A tyrosine sits at the end of an edge of β-sheet in an F-box associated domain-containing protein from Caenorhabditis remanei. That protein was the target for a 63-residue minibinder.

Target sequence: MEGVTVKRLCTYGQFEYEKTMKALNYPSEICFDTNQFTSHESLSKFYIQNLDYLDFGDGFLVTLDDLLLINCKHIGVTFSRLREKHLNIYLKSWLRGQKEELEHVCLLASRINWEEVVPYNKEVLLKGLKYTTVSDDVERLFYCSVPDTDGKRVVAIKGGYDIRRKDGRLFTIVLQNDFPRFEMFVWSNDQ

Starting binder: MLKQINLYNLKGKEKAELIDEDDNKSFYPIDGDEAKFLEQFSEEERKKLKKVFEVFKEFMKKR

A model of the two together, with the target as the first chain:
Amino acid sequence: MEGVTVKRLCTYGQFEYEKTMKALNYPSEICFDTNQFTSHESLSKFYIQNLDYLDFGDGFLVTLDDLLLINCKHIGVTFSRLREKHLNIYLKSWLRGQKEELEHVCLLASRINWEEVVPYNKEVLLKGLKYTTVSDDVERLFYCSVPDTDGKRVVAIKGGYDIRRKDGRLFTIVLQNDFPRFEMFVWSNDQ
Amino acid sequence: MLKQINLYNLKGKEKAELIDEDDNKSFYPIDGDEAKFLEQFSEEERKKLKKVFEVFKEFMKKR
């Protein structure tokens, strides 16, 4: 029995990622605190491994093409350069595809300076999408199949924008008024 | 057996934290008795942990 050894690897500080991942037989859940990859090609090798959880910390440039390639349950990017038009394309692409694995996306837009902390503009981000606005008074519990970095599996969602795919899959977009946070929650049931 | 490994390569705070399926935490004794610590793991797990910590220790030396 080769045995399940380690499900999640989290690294903080500088590391030899390829050697460490190889020694652990490529855990399916990965948290990268700081980008130490010498090329984007080296990083992209991890995308094709059908991971369950990817969290990108400082110094990563996660592109729209990267998001479209990644096939996992959870994607987190702490210093994202992606803005409304990129995410609009991503959502439209997801609506056309049949991806059963995605459960949660969390992006925090990076700041260029203190004046560049700009929340996501709903009108641009959701342009051309049919959605229902959920009142902020409505709270729903989202159960993650993969825990966050603190071991938490439950997220309380207040309000949001509900979008239903033609196959009946429901997802909720959550934006914050004063903070550049984008979240997408894909519900396990069609309603 | 192990759910998660946290590796910290931060000056003055170098450590390796292992978390089992029951959320019990332990710290790999980088400067201590590794053999005694590894007794709690299967032979297959010991091999993999030794490889990981060899890589980790080698990288710390280069800094």

The structures and binding effects here may be plausible, but all were computed and none was measured.

The tyrosine is the target's Tyr12. The binder's first strand ran alongside the target strand leading up to it, hydrogen-bonding backbone to backbone with Arg8, Cys10 and Tyr12. The binder's second helix lay against the target's Phe15, Lys19, Ala23 and Leu24. Each variant carried mutations in the binder and was compared with the baseline, the best design so far.

The first variant, N6H/N9I/E45I, came out far behind in the prediction. Binder Asn6 had rested on target Tyr12, Asn9 had hydrogen-bonded to the backbone of target Tyr12 and Gln14, and Glu45 had grazed target Val4. The variant could not be placed reliably. Isoleucine has no side-chain hydrogen bonds to offer at position 9, but no single mutation could be blamed.

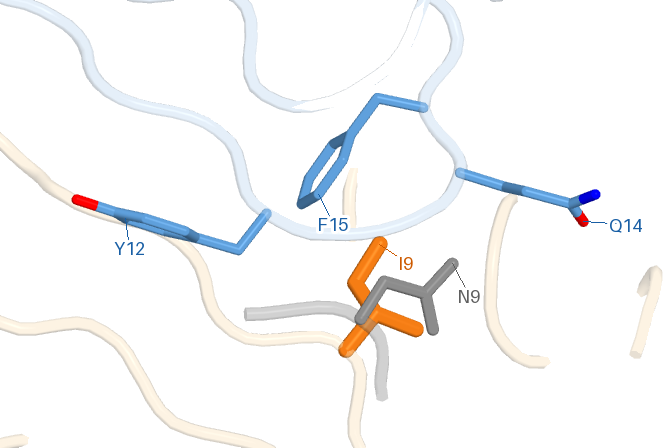
N9I, overlaid on the earlier pose near target Tyr12, Gln14 and Phe15, with the old side chain gray, the new one orange and the target blue. In every panel, a dashed line is a polar contact in that particular model; some don't hold up in repeat predictions, and the text doesn't count them.

M1F was inferior by the score. The binder's terminal methionine had only brushed target Val4 and Thr5, and with phenylalanine the binding arrangement became uncertain. Such faint contacts did not explain the loss.

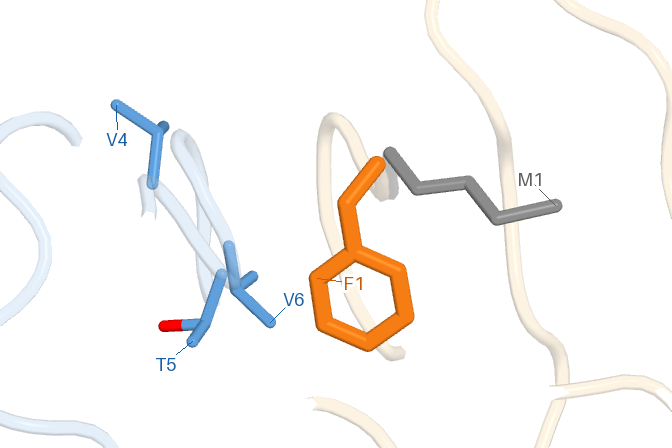
M1F, overlaid on the earlier pose, with target Val4, Thr5 and Val6.

With Y8L, the prediction put the binder far behind. Its Tyr8 had lain against target Tyr12, and the leucine version found no dependable placement. Leucine is hydrophobic but lacks a flat ring, which may be what that neighbor needed.

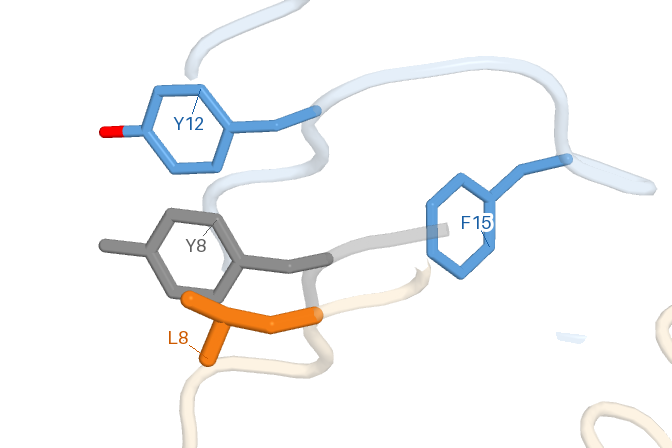
Y8L, overlaid on the earlier pose, with target Tyr12 and Phe15.

Y8R also came out behind, though by less, and again left the pose unresolved. Arginine's flat guanidinium group can stack against a ring, so it may have been a partial substitute. Both results suggested a preference for an aromatic partner beside target Tyr12.

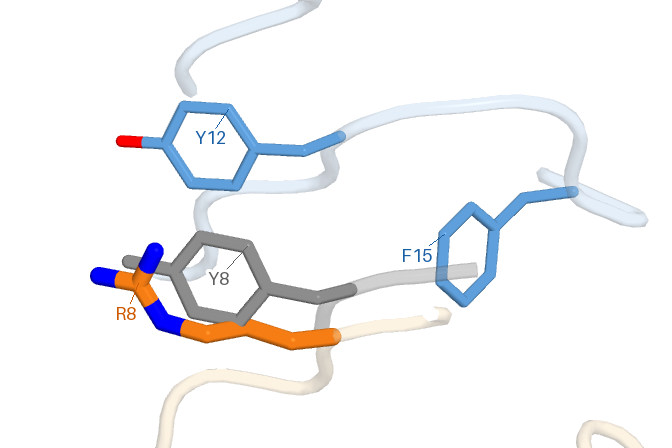
Y8R, overlaid on the earlier pose, with target Tyr12 and Phe15.

L7R proved far inferior by the score. Binder Leu7 had nestled against target Leu9 and Phe15 while its backbone paired with Cys10 and Tyr12. No trustworthy complex emerged with arginine, probably because a charge is costly to bury among hydrophobic side chains.

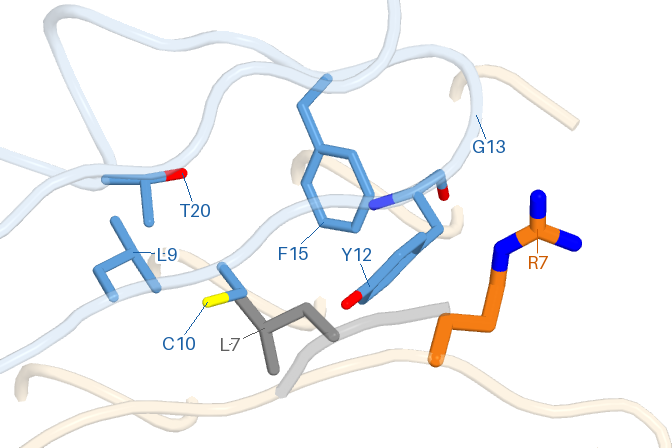
L7R, overlaid on the earlier pose, with target Leu9, Cys10, Tyr12, Gly13, Phe15 and Thr20.

I5V came out far ahead in the prediction and became the baseline. Isoleucine had touched target Val6 and Leu9; valine touched Val6 and Leu24, keeping the backbone bonds to Arg8 and Cys10. Binder Lys48 gained a hydrogen bond to the backbone of target Val4, and Lys51 reached target Ala23, while Leu2 lost its bond to target Thr5. Both isoleucine and valine are β-branched and suit a strand. In this setting, shedding a carbon may have let the helix settle closer.

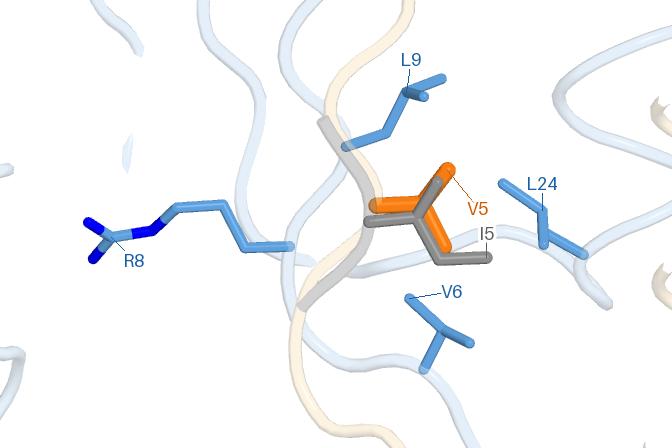
I5V with target Val6, Arg8, Leu9 and Leu24.

By the score, L7T/N9D/E45N was far inferior. Binder Leu7 had been against target Leu9 and Phe15, Asn9 against Phe15 and the nearby backbone, and Glu45 against Val4. The variant had no convincing pose. Threonine offers less hydrophobic surface, and aspartate lacks asparagine's side-chain hydrogen-bond donor; either could have mattered.

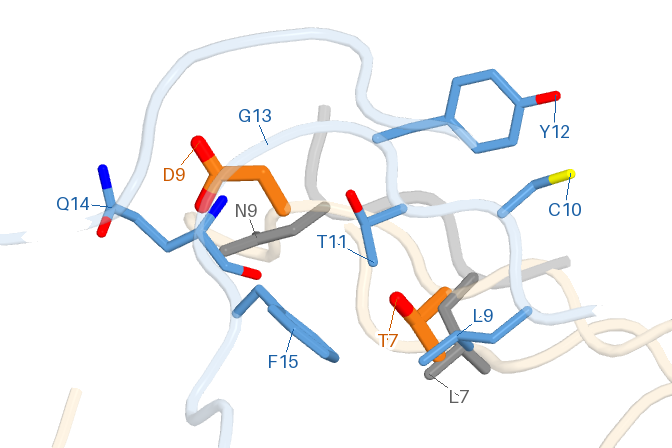
L7T and N9D with the target stretch from Leu9 to Phe15.

V55I fell behind in the prediction. On the binder's helix, valine had sat against target Lys19, whereas isoleucine only skimmed Lys19, Thr20 and Ala23. The newly gained contacts of binder Lys48 and Lys51 disappeared, and backbone pairing shifted from binder Lys3 to Leu2. With these neighbors, the extra carbon may have nudged the helix away.

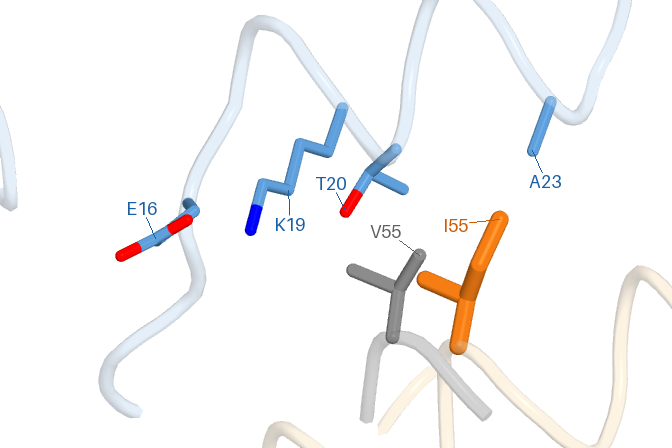
V55I with target Glu16, Lys19, Thr20 and Ala23.

K3R/K48M/V55I was superior by the score and took over as the baseline. Binder Arg3 kept the backbone pairing and added side-chain contact with target Lys7. Met48 gave up lysine's hydrogen bond but spread across target Val4, Val6 and Leu24, a hydrophobic patch well suited to a flexible, uncharged chain. Ile55 now leaned on target Glu16 and Lys19. Methionine offered an attractive explanation, but it was never tested alone. What the variant did show was that a mutation unfavorable by itself could belong to a favorable combination.

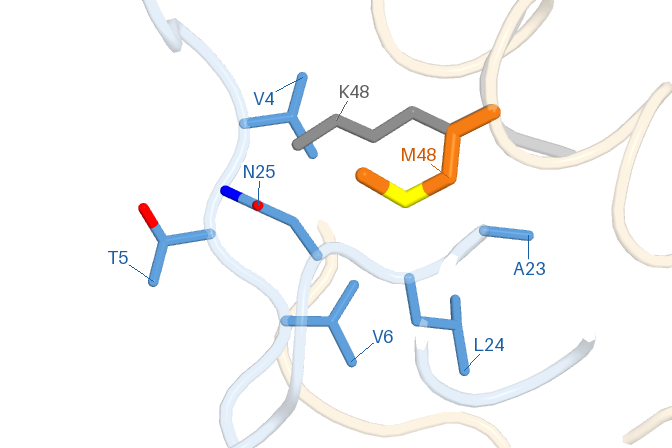
K48M with target Val4, Thr5, Val6, Ala23, Leu24 and Asn25.

V5Y landed far behind in the prediction. Binder Val5 had been enclosed by target Val6, Leu9 and Leu24, and with tyrosine the docking became unreliable. The ring was probably too large for that space.

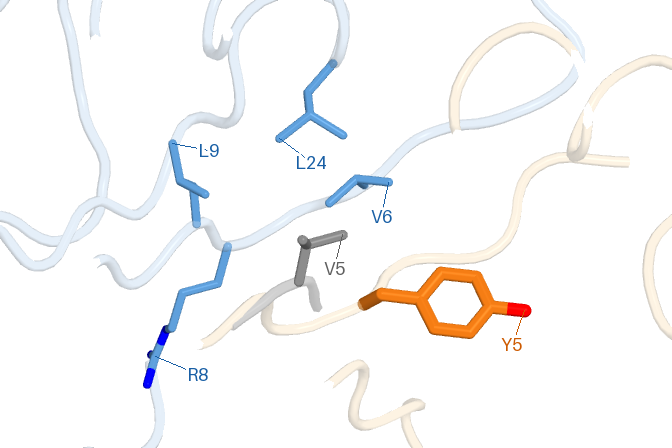
V5Y, overlaid on the earlier pose, with target Val6, Arg8, Leu9 and Leu24.

For L2F/L7F/I55R, the score marked the variant as far inferior. It replaced the binder side chains facing target Val6, the Leu9 and Phe15 pair, and Glu16 and Lys19, respectively, and no clear pose remained. The rings might have crowded the strand, or arginine might have been repelled by target Lys19; the effects could not be separated.

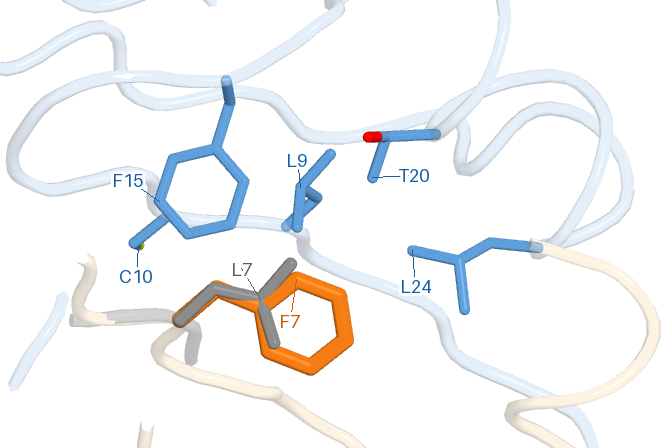
L7F with target Leu9, Cys10, Phe15, Thr20 and Leu24.

L2I/R3K/K51E came out about level in the prediction, so the baseline stayed. Binder Ile2 made only glancing contact with target Val6, and Lys3 kept the backbone bonds while losing side-chain contact with target Lys7. Position 51 touched target Ala23 with either charge. Several contacts with target Phe15 also dropped out, so the tie may have concealed offsetting effects.

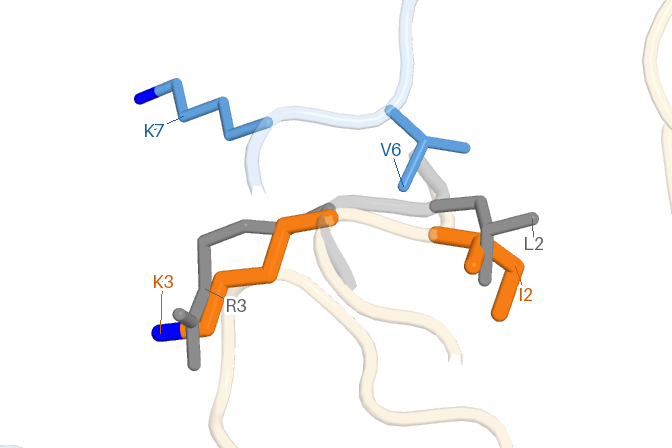
R3K and L2I with target Val6 and Lys7.

V5I was roughly equal by the score and was not kept. The restored isoleucine held the backbone bonds and the contact with target Val6, but not those with Leu9 and Leu24, while binder Asn6 gained contact with target Tyr12. Valine's large earlier advantage did not reappear, suggesting that it depended on surroundings that had since changed.

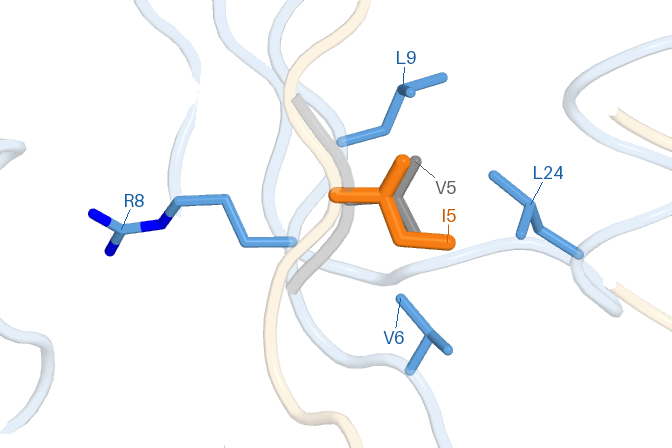
V5I with target Val6, Arg8, Leu9 and Leu24.

E45L moved ahead in the prediction and became the baseline. Both glutamate and leucine touched target Val4 from the binder's helix, but leucine presumably made the better partner by covering a hydrophobic side chain without bringing a charge. Binder Leu2 also formed backbone bonds with target Thr5 and Lys7, taking the latter over from Arg3, while binder Val5 lost touch with target Leu9 and Leu24.

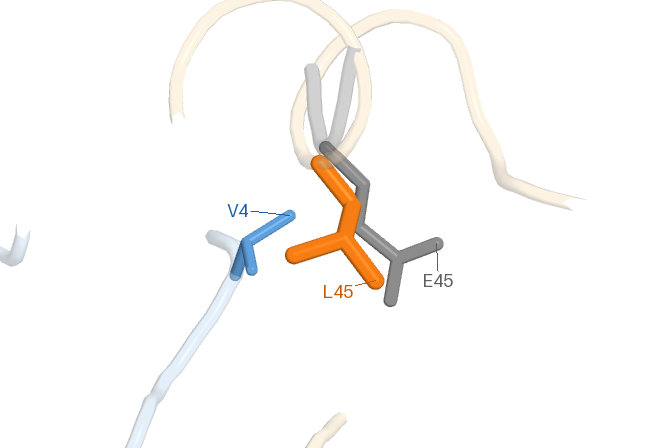
E45L with target Val4.

Q4W/N9W/F59T was far inferior by the score. Binder Gln4 had hydrogen-bonded to the backbone of target Thr149; tryptophan lost that bond, though it touched Pro147 and Gly151. Trp9 retained the backbone bonds to target Tyr12 and Gln14. Binder Phe59 had covered target Gln14, Phe15 and Glu16, whereas threonine hardly reached Gln14 and Glu16 and left Phe15 altogether. The added bulk apparently could not make up for the lost bond and aromatic cover, although no mutation was isolated.

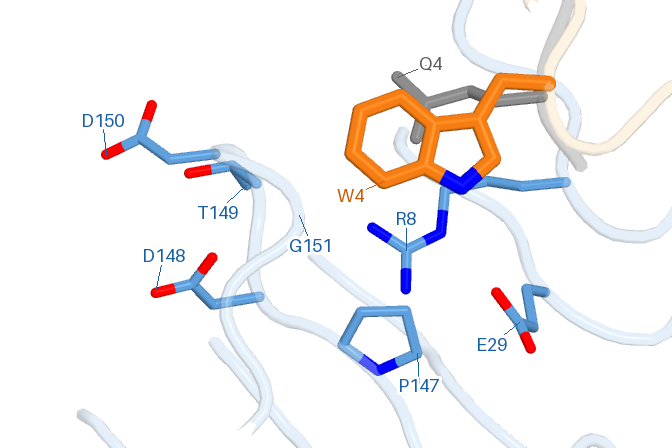
Q4W with target Arg8, Glu29 and the loop from Pro147 to Gly151.

The prediction placed V5D far behind. Binder Val5 had touched target Val6 from within the paired strand, and the aspartate version had no credible placement. Aspartate is a poor strand former, and its charge would probably have faced hydrophobic neighbors.

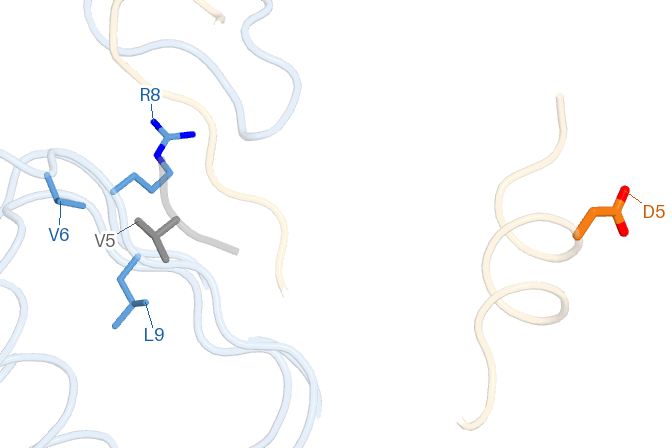
V5D, overlaid on the earlier pose, with target Val6, Arg8 and Leu9.

L2I/L45E/M48V was inferior by the score. Binder Ile2 lost the backbone bonds to target Thr5 and Lys7, and Glu45 had no lasting contact where leucine had met target Val4. Val48 merely grazed target Ala23 and Leu24, where methionine had bridged Val4 and Leu24. Binder Gln4 also let go of target Thr149. Thinner hydrophobic cover over Val4 was a likely contributor, consistent with the result for E45L alone.

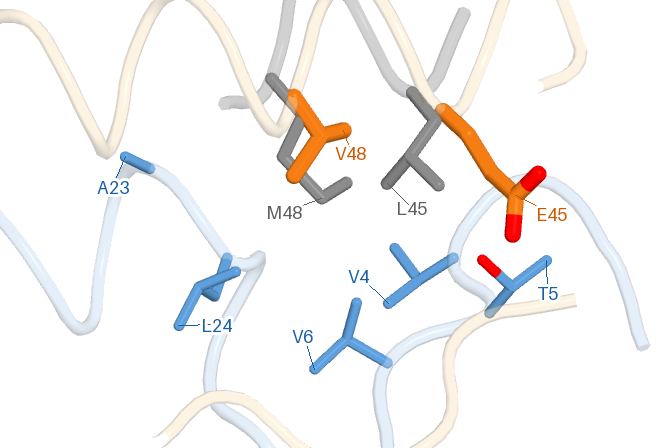
M48V and L45E with target Val4, Thr5, Val6, Ala23 and Leu24.

The best design overall was therefore the one carrying K3R/I5V/E45L/K48M/V55I. It came out far ahead of the start in the prediction, with a confidently modelled interface.

Final binder: MLRQVNLYNLKGKEKAELIDEDDNKSFYPIDGDEAKFLEQFSEELRKMLKKVFEIFKEFMKKR

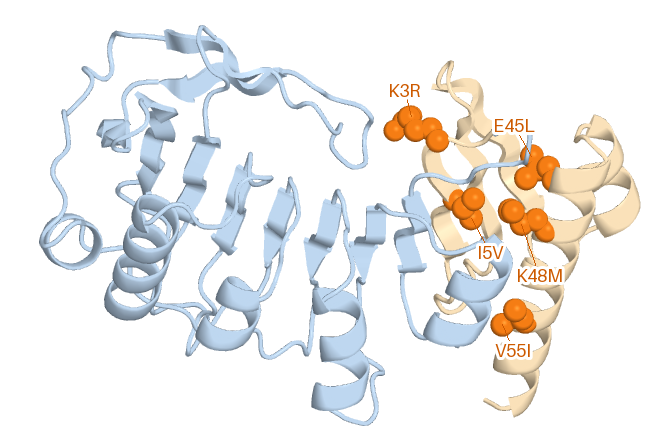
The final complex, with the target pale blue, the binder pale orange and the side chains that differ from the start as orange spheres.

For this target, the predictions favored a binder strand paired with the backbone of Arg8, Cys10 and Tyr12. Binder position 5 did best with valine or isoleucine, and poorly with a large ring or an acid. Position 8 preferred tyrosine beside target Tyr12. Leucine at 7, facing target Leu9 and Phe15, was never bettered: arginine was disfavored, as were combinations containing threonine or phenylalanine.

On the binder's helix, the predictions favored hydrophobic cover for target Val4 and Leu24, with leucine at 45 and, less directly shown, methionine at 48. Isoleucine at 55 was acceptable only in combination. Binder Gln4 and Asn9 supplied hydrogen bonds and Phe59 covered target Phe15; all looked worth keeping, though they were changed only in groups. The things to avoid, by these predictions, were charge facing the hydrophobic patches and extra bulk along the paired strand.